The binder covers a largely hydrophobic surface of a UPF0047 (YjbQ-like) protein from Branchiostoma, where two helices lie beside several strands. It is a 64-residue minibinder that meets this surface with its first and third helices. Every structure and every verdict on binding here comes from computation, with no experiment behind it.

Target sequence: MADKESRGETVWVQQQIRLTDRGRGCHHITPDVEQALEQTMGLRKFDVGVAHLFLQASTASLALSDRFDPAARYDTEAALSSLIPEKSDIWTRICEGSDDMPALVKNCLVGCNLTIPISNGILNTGHGQGIWLLEHKNYGGGRKLVITVQGMYKPTFNKPLGSLGL

Starting binder sequence: SAMNEQLKSRLEFLLQLAKKKGSDKAVKQIEAAIKELEKNEDDDPALQQAVQRFIMKTIRALGS

Co-folded model of the target and the binder:
Amino acid sequence: MADKESRGETVWVQQQIRLTDRGRGCHHITPDVEQALEQTMGLRKFDVGVAHLFLQASTASLALSDRFDPAARYDTEAALSSLIPEKSDIWTRICEGSDDMPALVKNCLVGCNLTIPISNGILNTGHGQGIWLLEHKNYGGGRKLVITVQGMYKPTFNKPLGSLGL
Amino acid sequence: SAMNEQLKSRLEFLLQLAKKKGSDKAVKQIEAAIKELEKNEDDDPALQQAVQRFIMKTIRALGS
Repeated sequence: MADKESRGETVWVQQQIRLTDRGRGCHHITPDVEQALEQTMGLRKFDVGVAHLFLQASTASLALSDRFDPAARYDTEAALSSLIPEKSDIWTRICEGSDDMPALVKNCLVGCNLTIPISNGILNTGHGQGIWLLEHKNYGGGRKLVITVQGMYKPTFNKPLGSLGL
Repeated sequence: SAMNEQLKSRLEFLLQLAKKKGSDKAVKQIEAAIKELEKNEDDDPALQQAVQRFIMKTIRALGS
């Protein structure tokens, strides 16, 4: 028999997080995302689902990349700066600062959204993966991240008969 | 899907950078990733994650 009564309707939950101002570079934001998901929608209650992360910025990006090694973050920033240099005569829009057009182009390359599976109450990323904010501006300010979860809660077997002391 | 279209656009941009750098290996790999997305029109989070990881890896390789 299918486990029909233990699966409710798909739920949709959405929240906005304000990420604190960070310097140019790659930053691990997995703790911020996990904390927000738990506090506002109870991430651990989800059996299966999808988290969609959308960064409301055109001059910063999101990526899934190395969770642990700071060298990966430094090398990624260096690689982006090599491919899309801030100081180049190719830029014609310079009134917003020398880092503005390069930041827009970097965002076109890396992207501003992620889709991450949820399994058994956790974000089901690969081993050693973390969620990165890539800040492309020298003085970008805080960034807004919208997280939408679509999923199903775990079956509710949360009222043990033994706990009634009877 | 909208996510697959966005990933394809990023791969096409990355392809132009790979061609400019003269990396025949990266060109072949990027073209294969585009074909894989085209074969799978539905949202597949595992495929999308793999492509996103590939993009980041390729950025590092091309920018080194």

Mutations always refer to the binder, and the starting design serves as the first lead.

Problem: Step 1 makes Q49N and Q52R in helix 3, where Gln49 packs against target Leu64 and Gln52 grazes Leu64 and the Asn113 to Thr115 strand. How does the pair fare?

Solution: Predicted binding is much weaker, and the starting design stays. The variant has no reliable placement on the target. A long, charged arginine may fit poorly against the strand, but this step cannot separate the two mutations.

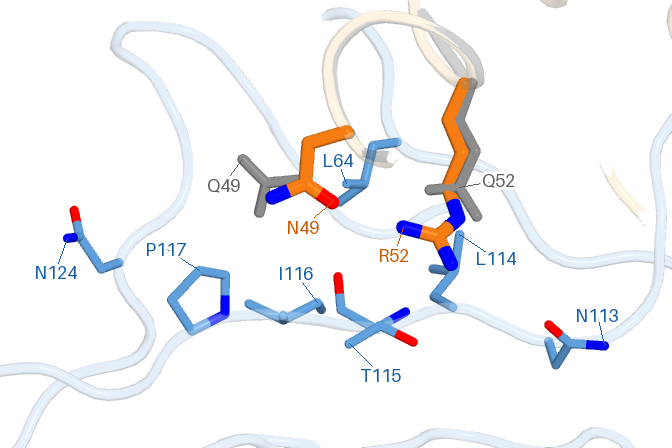
Q49N and Q52R, laid onto the lead's pose near target Leu64 and Asn113 to Pro117, with old side chains gray, new ones orange and target residues blue. In every panel, a dashed line is a polar contact in that particular model; a bond that most other predictions lack is treated as absent in the text.

Problem: Step 2 combines R10Q and P45I. In helix 1, Arg10 lies against target Leu109, Val110 and Gly111 and hydrogen bonds to the Val110 backbone, while Pro45 in helix 3 rests on target Thr115. What happens?

Solution: The variant comes out far ahead in the prediction and becomes the current lead. Gln10 hydrogen bonds to the backbone of both Leu109 and Val110 and still packs on Leu109. Ile45 spreads across target Val50, Thr115 and Pro117, plausibly burying more nonpolar surface than proline. Either mutation could be responsible.

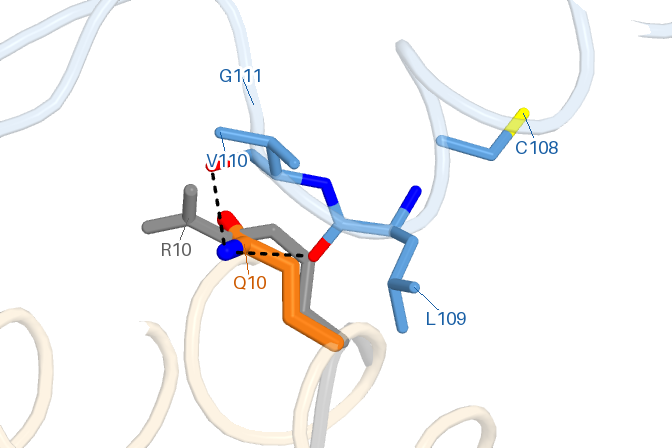
R10Q beside target Cys108, Leu109, Val110 and Gly111.

Problem: Step 3 tries Q10Y and I55F. Gln10 bonds to the target backbone at Leu109 and Val110, and Ile55 in helix 3 only brushes Leu109. What do the rings do?

Solution: They are predicted to weaken binding greatly, so neither is kept. No trustworthy pose emerges. Tyrosine may be unable to reproduce the backbone hydrogen bonds, or either ring may crowd Leu109.

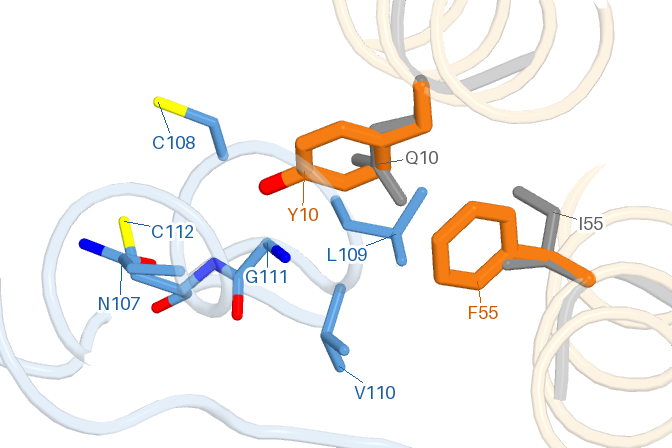
Q10Y and I55F, laid onto the lead's pose near target Asn107 to Cys112.

Problem: Step 4 makes Q49N alone, shortening the side chain that packs on target Leu64. Which way does the prediction move?

Solution: Predicted binding is stronger, and Q49N joins the current lead. Asn49 keeps the Leu64 contact and adds a hydrogen bond to the backbone of target Thr115, probably because the shorter side chain holds its amide at a suitable distance. This makes Q52R the likelier culprit in step 1, although the rest of the binder has since changed.

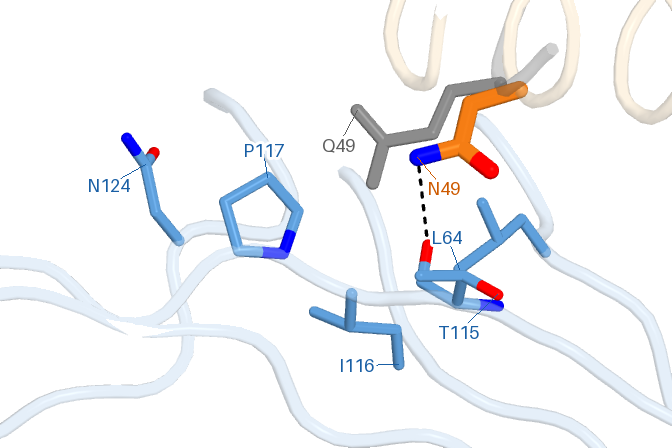
Q49N near target Leu64, Thr115 and Pro117.

Problem: Step 5 pairs Q6K with N49M. Gln6 in helix 1 has no consistent target contact in the current lead, while Asn49 touches Leu64 and bonds to the Thr115 backbone. What is the result?

Solution: The pair comes out behind in the prediction and is dropped. Lys6 merely skims target Asn113. Met49 packs on Leu64 and Pro117 but loses the hydrogen bond, a plausible cause of the decline, though the lysine may contribute.

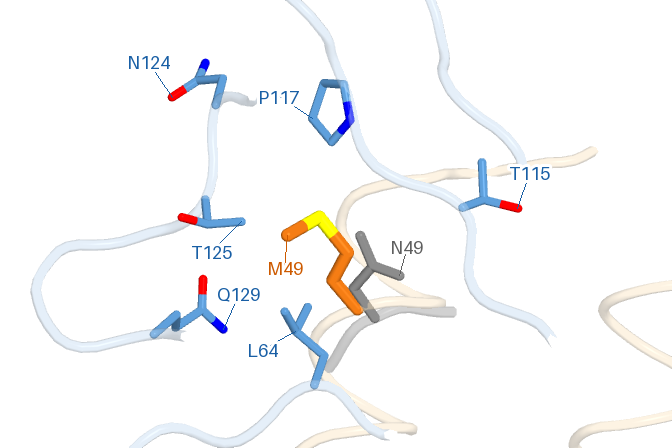
N49M near target Leu64, Thr115 and Pro117.

Problem: Step 6 makes R53M in helix 3, where Arg53 leans on target Gln129. How does methionine compare?

Solution: It is predicted to strengthen binding and enters the current lead. Met53 packs on target Leu64 and Ser65 as well as Gln129. Elsewhere, binder Met56 gains contact with Ser65, and binder Arg60 with Ala72. A flexible, uncharged side chain seems to settle against this patch more easily than arginine.

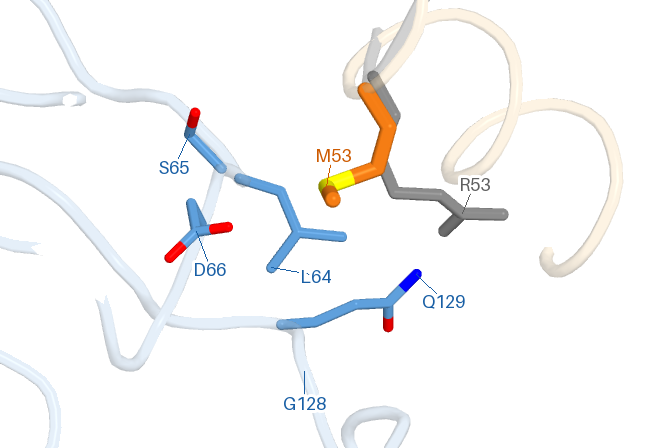
R53M near target Leu64, Ser65 and Gln129.

Problem: Step 7 is I55V, trimming a helix 3 residue that lightly touches target Leu109. Does the methyl group matter?

Solution: Predicted binding is about the same, so Ile55 stays. Val55 touches Leu109 just as lightly, suggesting a peripheral position. Binder Gln52 picks up target Leu64 and a hydrogen bond to the Val110 backbone, and Met56 reaches target Leu134, without a net benefit.

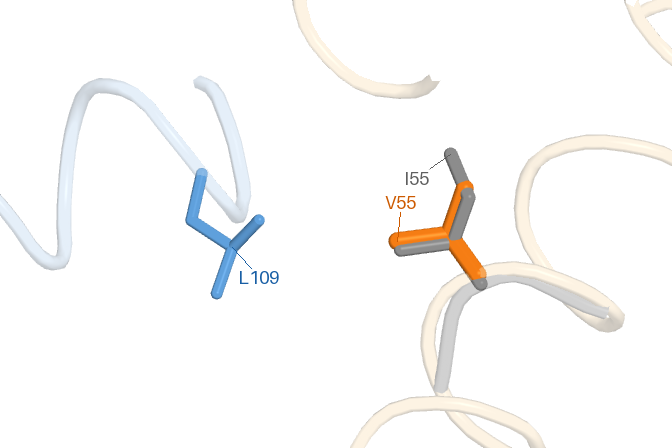
I55V beside target Leu109.

Problem: Step 8 tries M53D where Met53 covers target Leu64, Ser65 and Gln129. What does aspartate do here?

Solution: Predicted binding is weaker, and Met53 is retained. Asp53 scarcely reaches Leu64 and Gln129, while binder Met3 loses target Leu114 and Arg60 loses Ala72. Aspartate is probably too short and too polar to cover the patch.

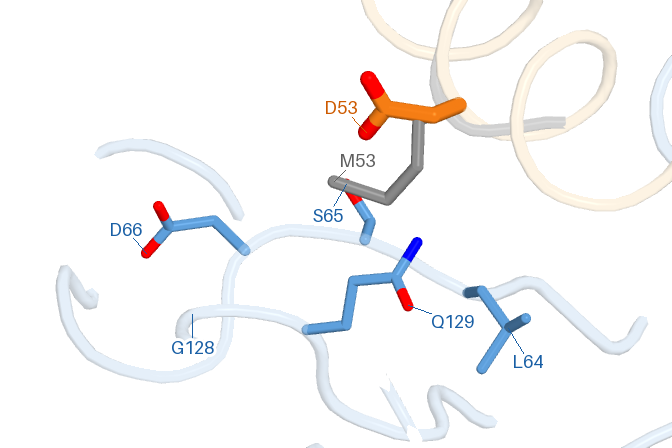
M53D near target Leu64, Ser65, Asp66 and Gln129.

Problem: Step 9 makes I59V in helix 3, where Ile59 sits against target Leu80 and Leu109. How does valine fare?

Solution: The prediction is essentially level, and the current lead stands. Val59 contacts both leucines, so the smaller branched side chain appears sufficient.

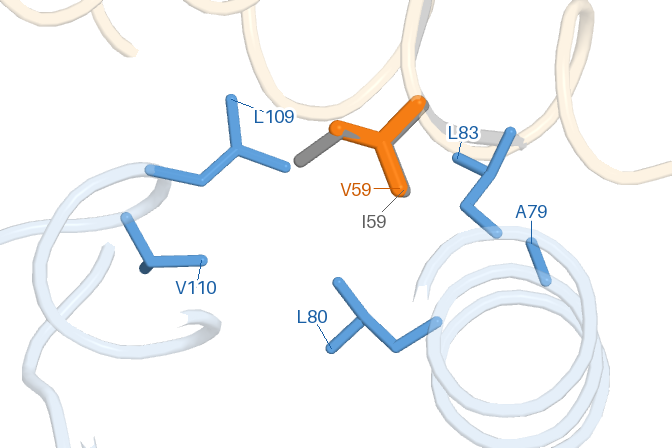
I59V near target Leu80, Leu83 and Leu109.

Problem: Step 10 combines M53R and I59Y. Met53 lies on target Leu64, Ser65 and Gln129, and Ile59 on Leu80 and Leu109. What follows?

Solution: The variant falls far behind in the prediction and is discarded. Its position on the target is uncertain. Arg53 gave a well-defined complex before step 6, which points to Tyr59 as the main difficulty, perhaps because its large ring and polar hydroxyl do not fit against the leucines.

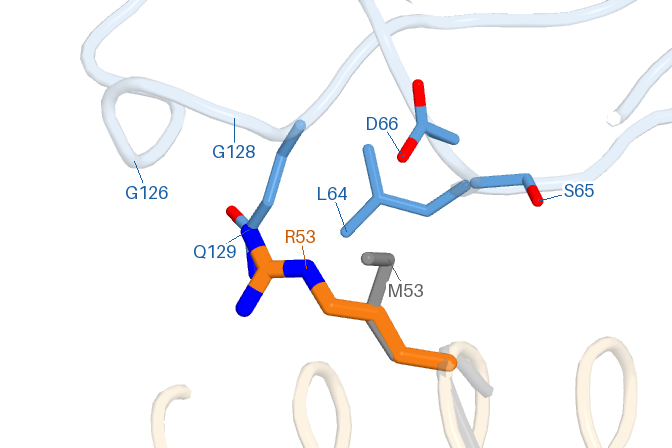
M53R, laid onto the lead's pose near target Leu64, Ser65 and Gln129.

Problem: Step 11 makes Q10R, restoring the original residue where Gln10 bonds to the backbone of target Leu109 and Val110. What is the effect?

Solution: Predicted binding hardly moves, and Gln10 remains. Arg10 again packs along Leu109, Val110 and Gly111 and bonds to the Val110 backbone. Either hydrogen bond donor seems to serve, which suggests that P45I supplied most of the gain in step 2.

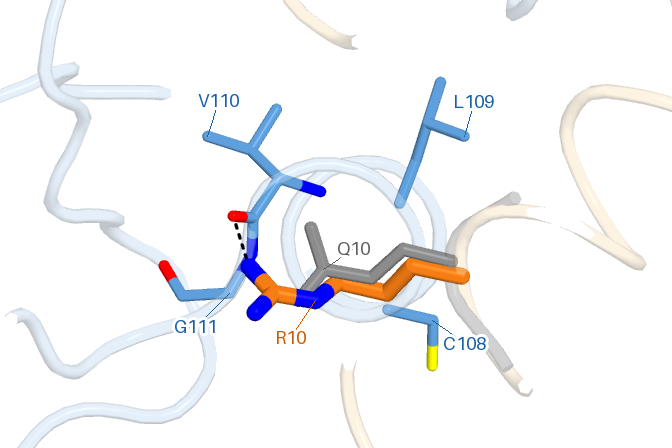
Q10R beside target Leu109, Val110 and Gly111.

Problem: Step 12 is I45V, at the residue spanning target Val50, Thr115 and Pro117. How does the shorter side chain compare?

Solution: The two designs are about even in the prediction, so Ile45 stays. Val45 holds Thr115 and Pro117 but gives up Val50, and binder Gln52 gains a hydrogen bond to the target Asn113 backbone. The Val50 contact may be dispensable, or the new bond may compensate.

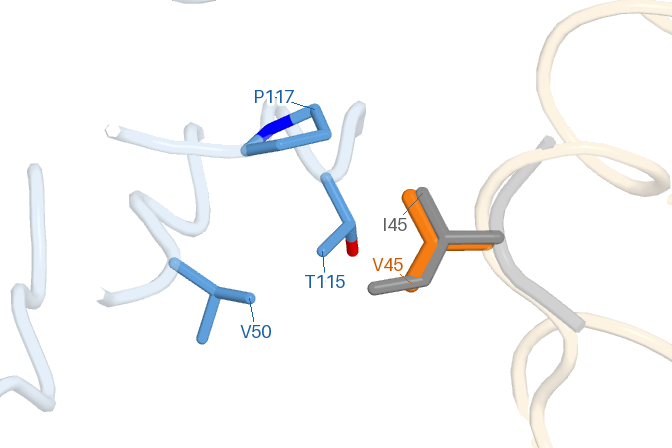
I45V near target Val50, Thr115 and Pro117.

Problem: Step 13 pairs I59Y with R60I in helix 3. Ile59 meets target Leu80 and Leu109, while Arg60 hydrogen bonds to Ser65 and Thr76 and packs on Ala72, Asp75 and Thr76. What is the outcome?

Solution: Predicted binding is far weaker, and both mutations are left behind. The model finds no dependable pose, as with Tyr59 in step 10. Isoleucine also cannot form the side-chain hydrogen bonds of Arg60, but its share of the loss is unknown.

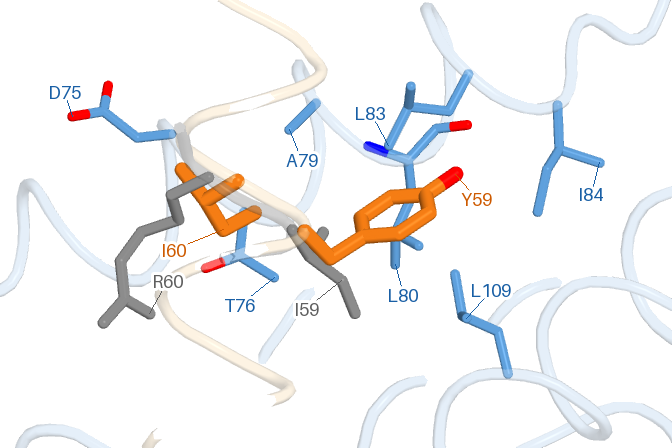
I59Y and R60I, laid onto the lead's pose near target Asp75, Thr76, Leu80 and Leu109.

Problem: Step 14 makes L17V in helix 1, where Leu17 packs on target Leu109. What changes?

Solution: Predicted binding is roughly unchanged, and Leu17 is kept. Val17 contacts target Leu83 instead, and binder Met56 gains Leu134. One hydrophobic contact apparently substitutes for another.

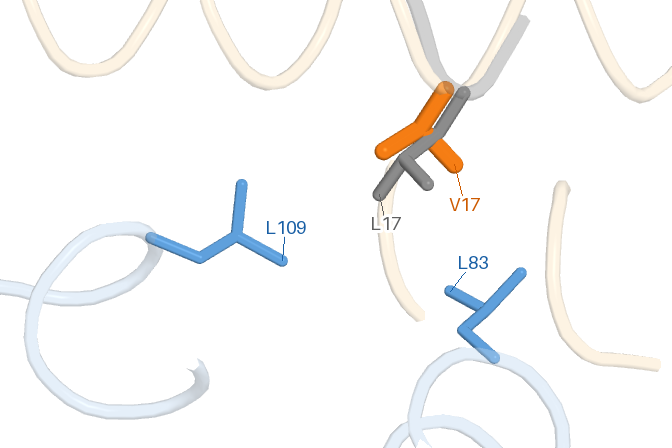
L17V near target Leu83 and Leu109.

Problem: Step 15 tries Q10M and F13Y in helix 1. Gln10 bonds to the target backbone at Leu109 and Val110, and Phe13 rests on Val105, Cys108 and Leu109. How does this pair do?

Solution: It is predicted to weaken binding sharply and is not adopted. The binder cannot be placed with confidence. Methionine lacks the hydrogen bond donor shared by glutamine and arginine, and tyrosine brings a hydroxyl to a nonpolar patch, so either could be at fault.

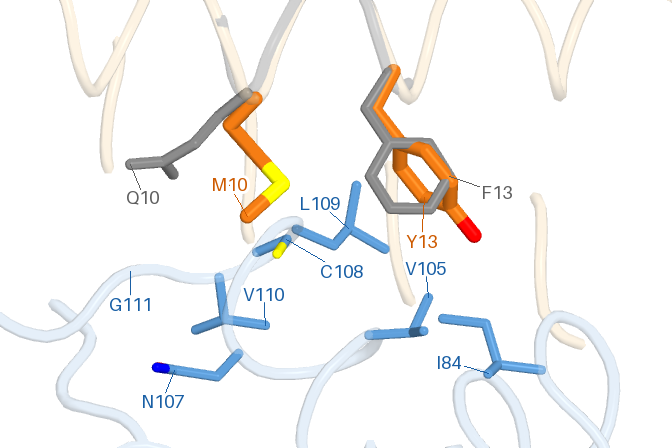
Q10M and F13Y, laid onto the lead's pose near target Val105 and Cys108 to Gly111.

Problem: Step 16 makes L14F in helix 1, where Leu14 packs on target Leu109. What does the larger side chain do?

Solution: It comes out behind in the prediction, so Leu14 stays. Phe14 only grazes Leu109, Met3 loses target Asn113 and Leu114, and Phe13 loses Val105. Leu17 gains target Leu83 and the binder's Gly63 backbone bonds to Ser82, but these do not make up the difference. The ring may nudge helix 1 out of position.

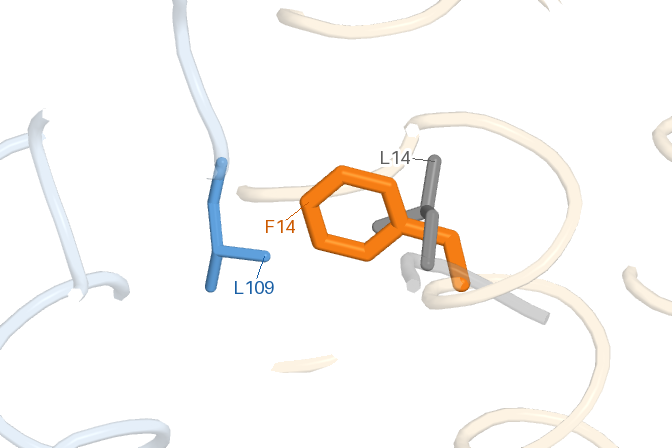
L14F beside target Leu109.

The best design overall is the lead from step 6, carrying R10Q, P45I, Q49N and R53M. Its interface is modelled with confidence, and its predicted binding is much stronger than that of the starting design.

Final binder sequence: SAMNEQLKSQLEFLLQLAKKKGSDKAVKQIEAAIKELEKNEDDDIALQNAVQMFIMKTIRALGS

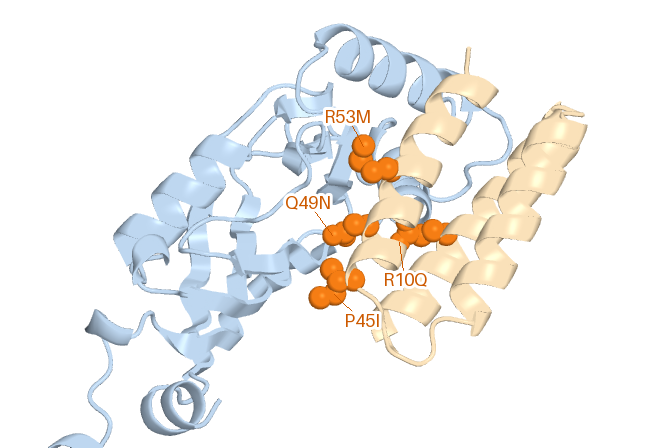
The final complex, with the target pale blue, the binder pale orange and the side chains that differ from the start as orange spheres.

On this target, the predictions favor close hydrophobic packing around Leu109, supplied by binder Phe13, Leu14, Leu17 and Ile59, with valine tolerated at 17 and 59. Along the strands they favor isoleucine or valine at binder position 45, asparagine at 49 to bond with the target Thr115 backbone, and methionine at 53 over target Leu64, Ser65 and Gln129. Position 10 suits glutamine or arginine, both of which bond to the Val110 backbone. Binder Met56, Arg60 and Leu62 also carry the modelled interface, though none is mutated alone.

The predictions disfavor aspartate at 53, phenylalanine at 14 and probably tyrosine at 59. On the less certain evidence of paired mutations, they also argue against arginine at 52, further aromatic bulk or a buried hydroxyl near target Leu109, and giving up the hydrogen bonds at 10, 49 or 60.